A minibinder against a Burkholderia metallo-endopeptidase domain

Target sequence: MMSLWSVPMNASPQLDVSLDEPPICPNMTDSAFRKRMLELRDEAVEITVQRRRELMRWNPATEARVVEWFGSANMDTRRKLTTGLDALARIMARLDPRNFVRVGSDADRATECLPNMENVDIEVAHVCRPDTATHTIAINLPFCSLPERSAGSLSSQQLTIVHGCAHFADTFDAGDHPAAYGRRACAQFAKRYPSMAIGNADNIAWFILAR

Starting binder sequence: MRRLTPEEAEFVREVLDDDDLLAIAAESGARPIGYSEPAASGDSTPEDRERRRAYLIEALRASE

Co-folded model of the target and the binder:
């Protein structure tokens, strides 16, 4: 009689990712981490959809928010945000647990970009901008210490997910200005250089998530 | 670190030349160079500002 032995082979989907590699974050299992990422992602999708809905209504509060994060509120800015937020919400909504990977893992190496191993102790995450096939988000160790959600001027895991996804060529195709990370730095960047702020991933992420 | 356009480099120089802008830039919680927590009140410390200054100088050097 053996039936119990054959039952253990109903392994969970997480088993094939976690067992042969270090965990993505040392303070939790990859299964718990990825579940947390999808929870943060679901909330971010809802907020992104709400921001797009506000752009369609275009009331004075929405105009003021666009000026705050992008420096101008003209029709081109409204159109780019509306199109980009729609794409961003759709791409984030289709992320699954396997899109969140450890930097330097096999999945990170499988994108068309080389992993950024020179900044793993500095950057919180990275993505391959042209990777519209897998939308892989490579997680660095400093990400693990971020709060889950932003409060005030603090960055967060949720902000990093939105920021990373804004880089993909099929969302905003956004870049990064080295002096424009953080809530207040992004607002100053928008005030001084509106023409560049719309292309800065952190400006887009704060526009979505800032309360 | 990638090359900056002339317009991007101009803003980096503005931040390096303005202690208030540098203090604000140093408050970042999410960074391309990694994570450090802002000051408890959201204000950067002198150490945070010097770290950000060094990072921005390196960005200019890499763009040249």
């Amino acid at each position: 009689m053996m039936s119990l032995w054959s039952v253990p082979m109903n392994a969970s989907p997480q088993l094939d990712v976690s067992l042969d590699e270090p965990p993505i974050c040392p303070n939790m299992t990859d299964s718990a981490f990825r579940k947390r990422m999808l929870e943060l992602r679901d909330e971010a999708v809802e907020i992104t959809v709400q921001r797009r809905r506000e752009l369609m209504r275009w009331n004075p509060a929405t105009e003021a928010r666009v000026v705050e994060w992008f420096g101008s509120a003209n029709m081109d800015t409204r159109r780019k945000l509306t199109t980009g937020l729609d794409a961003l919400a759709r791409i984030m909504a289709r992320l699954d647990p396997r899109n969140f990977v450890r930097v330097g893992s096999d999945a990170d190496r499988a994108t068309e970009c080389l992993p950024n191993m020179e900044n793993v102790d500095i950057e919180v995450a990275h993505v391959c901008r042209p990777d519209t096939a897998t939308h892989t988000i490579a997680i660095n160790l400093p990400f693990c210490s971020l709060p889950e959600r932003s409060a005030g001027s603090l960055s967060s895991q949720q902000l990093t997910i939105v920021h990373g996804c804004a880089h993909f060529a099929d969302t905003f195709d956004a870049g990064d200005h080295p002096a424009a990370y953080g809530r207040r730095a992004c607002a100053q960047f928008a005030k001084r250089y509106p023409s560049m702020a719309i292309g800065n991933a952190d400006n887009i992420a704060w526009f979505i998530l800032a309360r | 670190m990638r090359r900056l356009t002339p317009e991007e480099a101009e803003f980096v120089r503005e931040v390096l030349d303005d202690d208030d802008l540098l203090a604000i830039a140093a408050e970042s919680g999410a960074r391309p160079i990694g994570y450090s927590e802002p000051a408890a009140s959201g204000d950067s410390t002198p150490e945070d500002r010097e770290r950000r200054r060094a990072y921005l100088i390196e960005a200019l050097r890499a763009s040249e």

The target is a Burkholderia protein containing a lysine-specific metallo-endopeptidase domain. The 64-residue binder has three helices, which initially meet target loop residues 176–181 and the helical surface from Arg184 to Met196. A long binder loop reaches toward Ile122, Val124, Leu146 and Leu154. Throughout, residues numbered above 100 belong to the target and the rest to the binder.

All structures here are predicted and all binding outcomes inferred from them, with nothing measured. Each step is compared with the reference, the best design up to that point.

Step 1. F11M replaces a phenylalanine in the first helix that lies against His177, Ala179, Phe189, Arg192 and Tyr193. Next to the reference, the variant is predicted to bind worse, and it has no reliable pose. A flexible methionine probably fills this largely aromatic site less well than a flat ring.

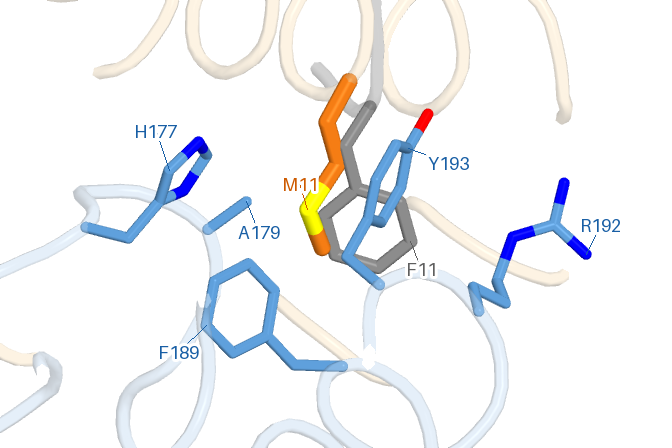
F11M beside His177, Ala179, Phe189, Arg192 and Tyr193, with the old side chain gray, the new one orange and target residues blue. Dashes in these pictures mark polar contacts in a single prediction; the text follows the consensus of the predictions, so the two can differ.

Step 2. E7Y, F11M and R31H are made together. Glu7 rests on Met196, Phe11 occupies its aromatic site, and loop residue Arg31 grazes Ile122, Val124 and Tyr181. Predicted recognition is poorer, and the binder's placement is uncertain. F11M is unfavorable alone and may account for this, so little is learned about the other two.

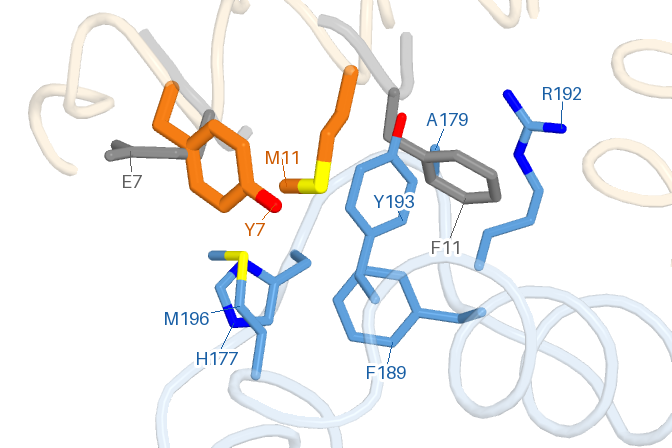
F11M and E7Y with His177, Phe189, Tyr193 and Met196.

Step 3. E27T, G29A and L56I alter three regions. Glu27 in the second helix forms a salt bridge with Arg184, loop residue Gly29 has no lasting contact, and Leu56 in the third helix lies on Pro178 and Ala179. Computed affinity stands below that of the reference, with no dependable pose. Losing the carboxylate is a plausible cause, but the three effects cannot be separated.

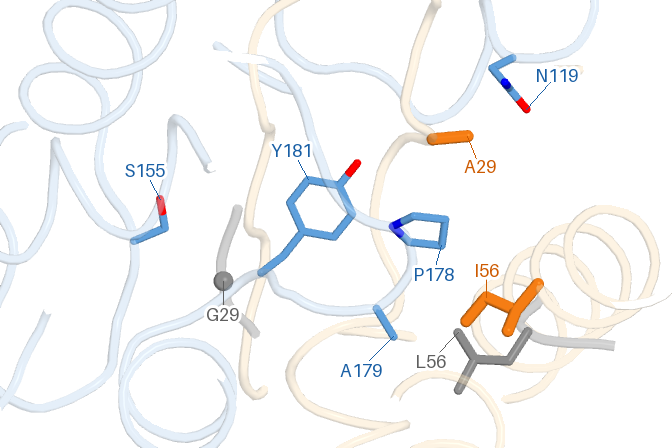
L56I and G29A with Asn119, Ser155, Pro178, Ala179 and Tyr181.

Step 4. E8N changes a first-helix glutamate that lies against His177 and Met196 and hydrogen bonds to His177 through its backbone. Predicted affinity goes down, and no clear pose emerges. Asparagine offers the same backbone, which suggests that side-chain length or charge matters.

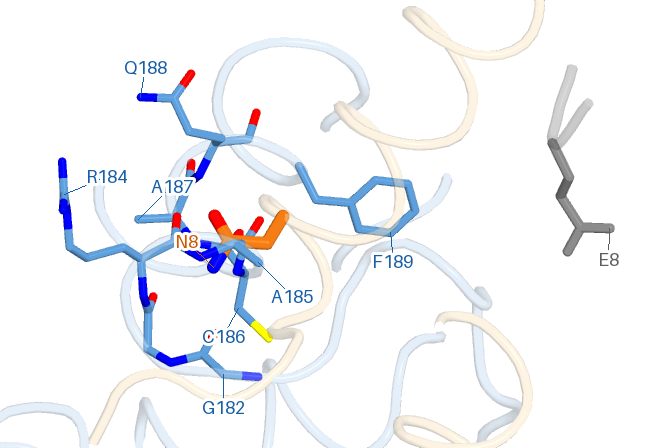
E8N, overlaid on the earlier pose, with target residues Gly182 to Phe189.

Step 5. A25Y, E27D and R31S are combined. Ala25 in the second helix brushes Ala179, Tyr181 and Ala185, Glu27 pairs with Arg184, and Arg31 makes only glancing contacts. The variant is predicted to bind worse than the reference and cannot be placed with confidence. Tyrosine may crowd the interface, or the shorter aspartate may fall short of Arg184, though neither is tested alone.

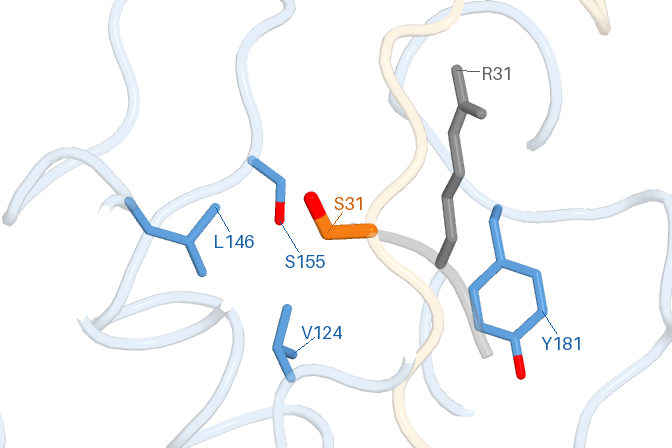
R31S with Val124, Leu146, Ser155 and Tyr181.

Step 6. E14G removes a first-helix side chain that forms a salt bridge with Arg192 and both touches and hydrogen bonds to Tyr193. Modelled recognition is poorer, and the pose is unresolved. Glycine can make none of these side-chain interactions and may also loosen the helix carrying Phe11.

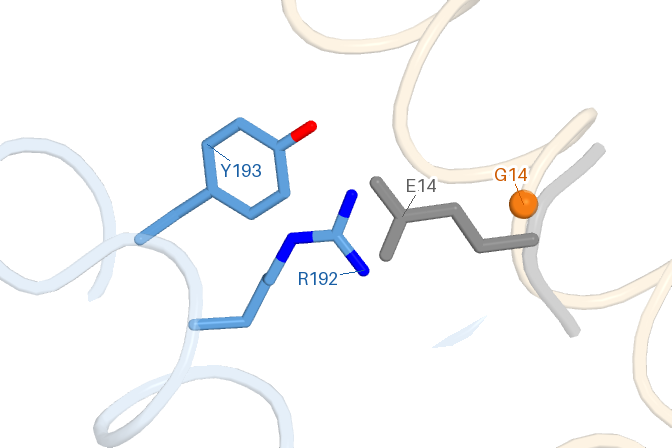
E14G with Arg192 and Tyr193.

Step 7. S28I replaces a serine just past the second helix, which touches Tyr181 and hydrogen bonds to its backbone. Expected affinity stands below that of the reference, with no trustworthy pose. Isoleucine has no hydroxyl, and its branched side chain may be too bulky so near the target backbone.

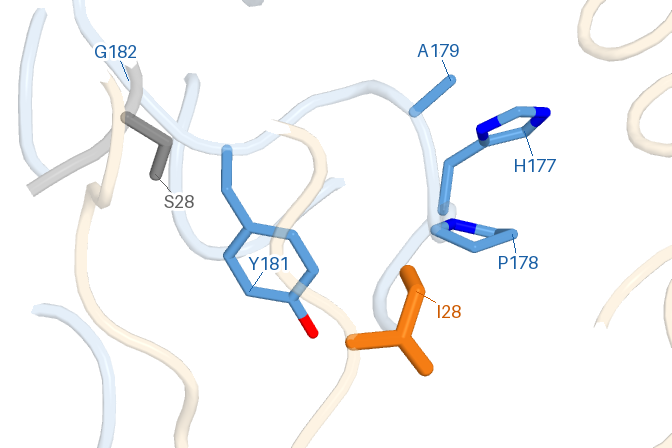
S28I, overlaid on the earlier pose, with His177, Pro178, Ala179, Tyr181 and Gly182.

Step 8. Y35D replaces a tyrosine in the long loop that lies on Val124 and Leu146. Predicted affinity goes up, and the variant becomes the reference. The pose shifts, Ser28 loses its packing against Tyr181, and Asp35 has no persistent contact. These contacts do not explain the gain, although removing the ring may let the loop settle differently.

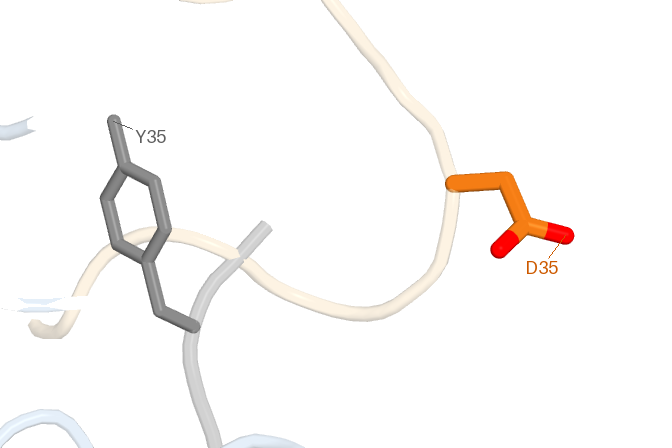
Y35D, with the old binder overlaid on the new pose and no target residue near enough to draw.

Step 9. F11L puts leucine in place of the ring that meets His177, Ala179, Phe189, Arg192 and Tyr193. Next to the reference, the variant is predicted to bind far worse, and it lacks a reliable pose. Together with the methionine result, this suggests that hydrophobicity is not enough and that the site favors the size and flat face of phenylalanine.

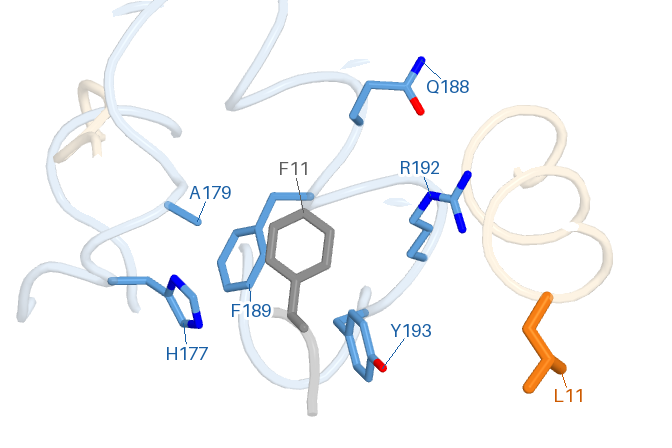
F11L, overlaid on the earlier pose, with His177, Ala179, Gln188, Phe189, Arg192 and Tyr193.

Step 10. E37I changes a loop glutamate that has no regular contact with the target. Predicted recognition is far better, and this variant, which retains Y35D, becomes the reference. The pose shifts again and Ile37 lies against Val124. Ser28 regains Tyr181, while Arg52 in the third helix hydrogen bonds to the Pro178 backbone. Isoleucine probably anchors the loop on a nonpolar surface where a carboxylate would be costly to bury.

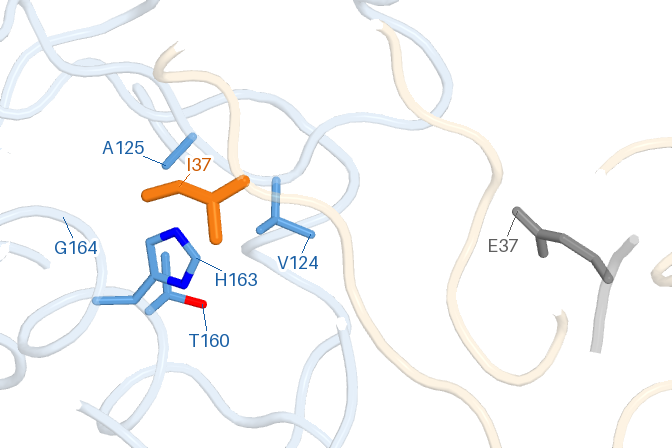
E37I, with the old binder overlaid on the new pose, beside Val124, Ala125, Thr160, His163 and Gly164.

Step 11. E10A, R31L and I33D are made together. In the reference, Glu10 of the first helix rests on Tyr193, Arg31 lies against Glu123, and Ile33 grazes Asp176. Computed affinity stands above that of the reference, and all three are carried forward. Ala10 still touches Tyr193, Leu31 spreads across Asn119, Ile122 and Glu123, and Asp33 hydrogen bonds to Asn116. Wider nonpolar contact and the new polar bond may both help, but no single substitution can be credited.

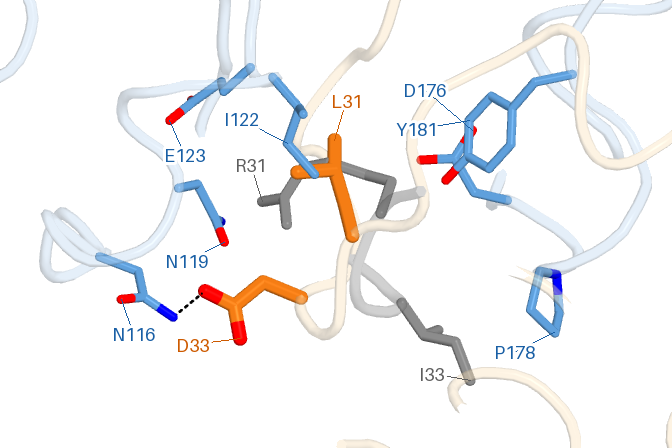
R31L and I33D with Asn116, Asn119, Ile122, Glu123, Asp176, Pro178 and Tyr181.

Step 12. A10F, S28D and A40P alter residues that respectively touch Tyr193, touch Tyr181 and hydrogen bond through the backbone to Ser155. Predicted affinity goes down sharply, and no convincing pose remains. Proline lacks an amide hydrogen and restricts the backbone, which could disrupt the Ser155 pairing. The added bulk at position 10 or charge at 28 could equally be responsible.

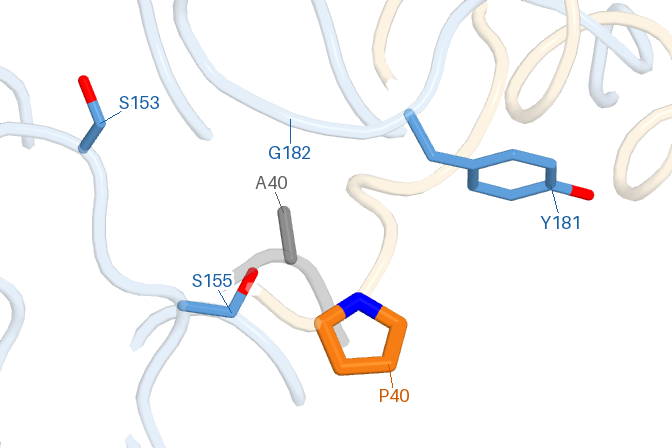
A40P, overlaid on the earlier pose, with Ser153, Ser155, Tyr181 and Gly182.

Step 13. I24R replaces a second-helix isoleucine seated on Arg184 and Ala185. Next to the reference, the variant is predicted to bind far worse. Arg24 finds no stable contact, and in the first helix Glu7 loses its packing on Tyr193 and its hydrogen bond to Ser195. The substitution trades a compact nonpolar group for a positive charge near Arg184, which probably unsettles the fit of both helices.

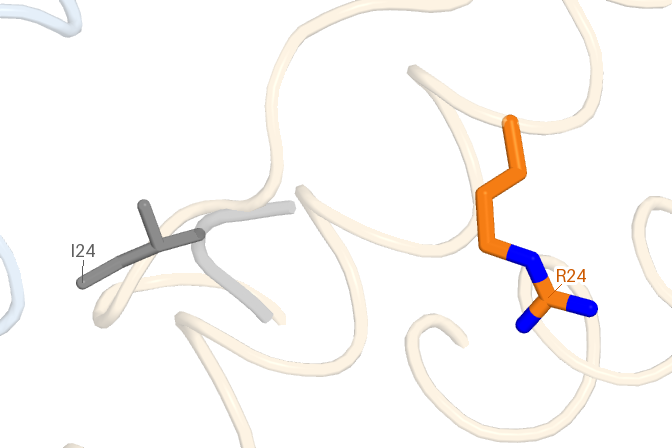
I24R, with the old binder overlaid on the new pose and no target residue near enough to draw.

Step 14. E8D shortens the glutamate that meets His177 and Met196 by one methylene. Modelled recognition is poorer. Asp8 keeps both contacts and the backbone hydrogen bond to His177, so the contacts leave the loss unexplained. Aspartate and asparagine are both shorter and less helix-forming than glutamate, and either property could underlie the two results at this position.

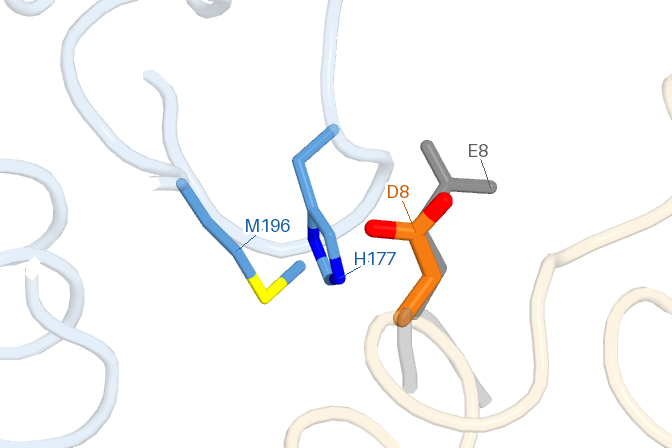
E8D with His177 and Met196.

Step 15. E7W, A40N and Y55D are combined. Glu7 lies on Tyr193 and Met196 and hydrogen bonds to Ser195, Ala40 pairs through its backbone with Ser155, and Tyr55 in the third helix rests on Pro178. Expected affinity stands far below that of the reference. Trp7 keeps the packing but not the hydrogen bond, Asn40 only skims Ser153 and Leu154, and Asp55 has no lasting contact. Leu31 exchanges Asn119 and Ile122 for Pro178, and Glu8 leaves Met196. Several anchors seem to weaken at once, so no one substitution can be blamed.

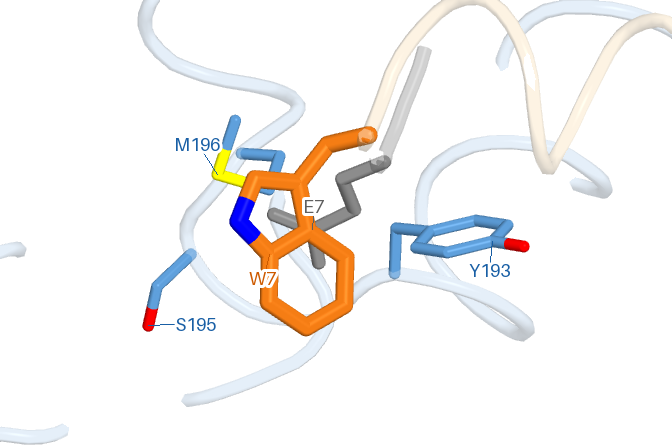
E7W with Tyr193, Ser195 and Met196.

The best design is that of step 11, carrying E10A, R31L, I33D, Y35D and E37I. It is predicted to bind far better than the starting binder, with a confidently modelled interface.

Final binder sequence: MRRLTPEEAAFVREVLDDDDLLAIAAESGALPDGDSIPAASGDSTPEDRERRRAYLIEALRASE

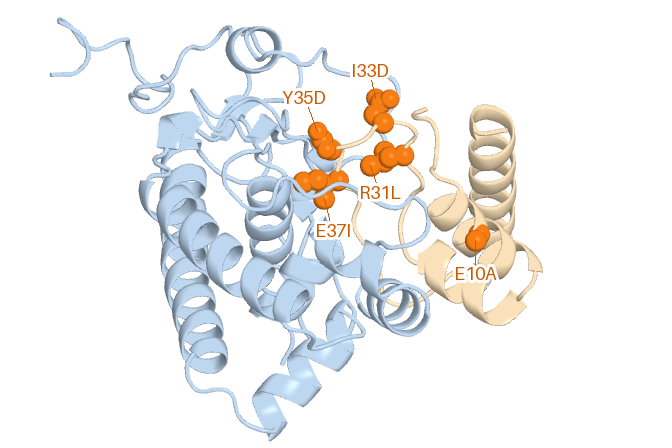
The final complex, with the target pale blue, the binder pale orange and side chains that differ from the start as orange spheres.

In this complex Ile37 lies against Val124, Ala125, Thr160 and His163, and its backbone hydrogen bonds to those of Val124 and Ala125. Asp35, without a steady partner when introduced, now forms a salt bridge with Arg129 and hydrogen bonds to His167 and the Val127 backbone, despite the nearby like charge of Asp176.

On the helices, the predictions favor an aromatic Phe11 among His177, Phe189 and Tyr193, a nonpolar Ile24 on Arg184 and Ala185, and full-length glutamates at positions 8 and 14, the latter paired with Arg192. In the loop, they favor a small polar Ser28 beside Tyr181, aspartate at 35 and a branched hydrophobic residue at 37. Support is less direct for Glu7 near Ser195, a small Ala10, Glu27 opposite Arg184, Leu31 on Ile122, Asp33 at Asn116, Ala40 along Ser155, and Tyr55 and Leu56 over Pro178, since these change only in combinations. The predictions disfavor methionine or leucine at 11, shorter side chains at 8, glycine at 14, positive charge at 24 and branched bulk at 28.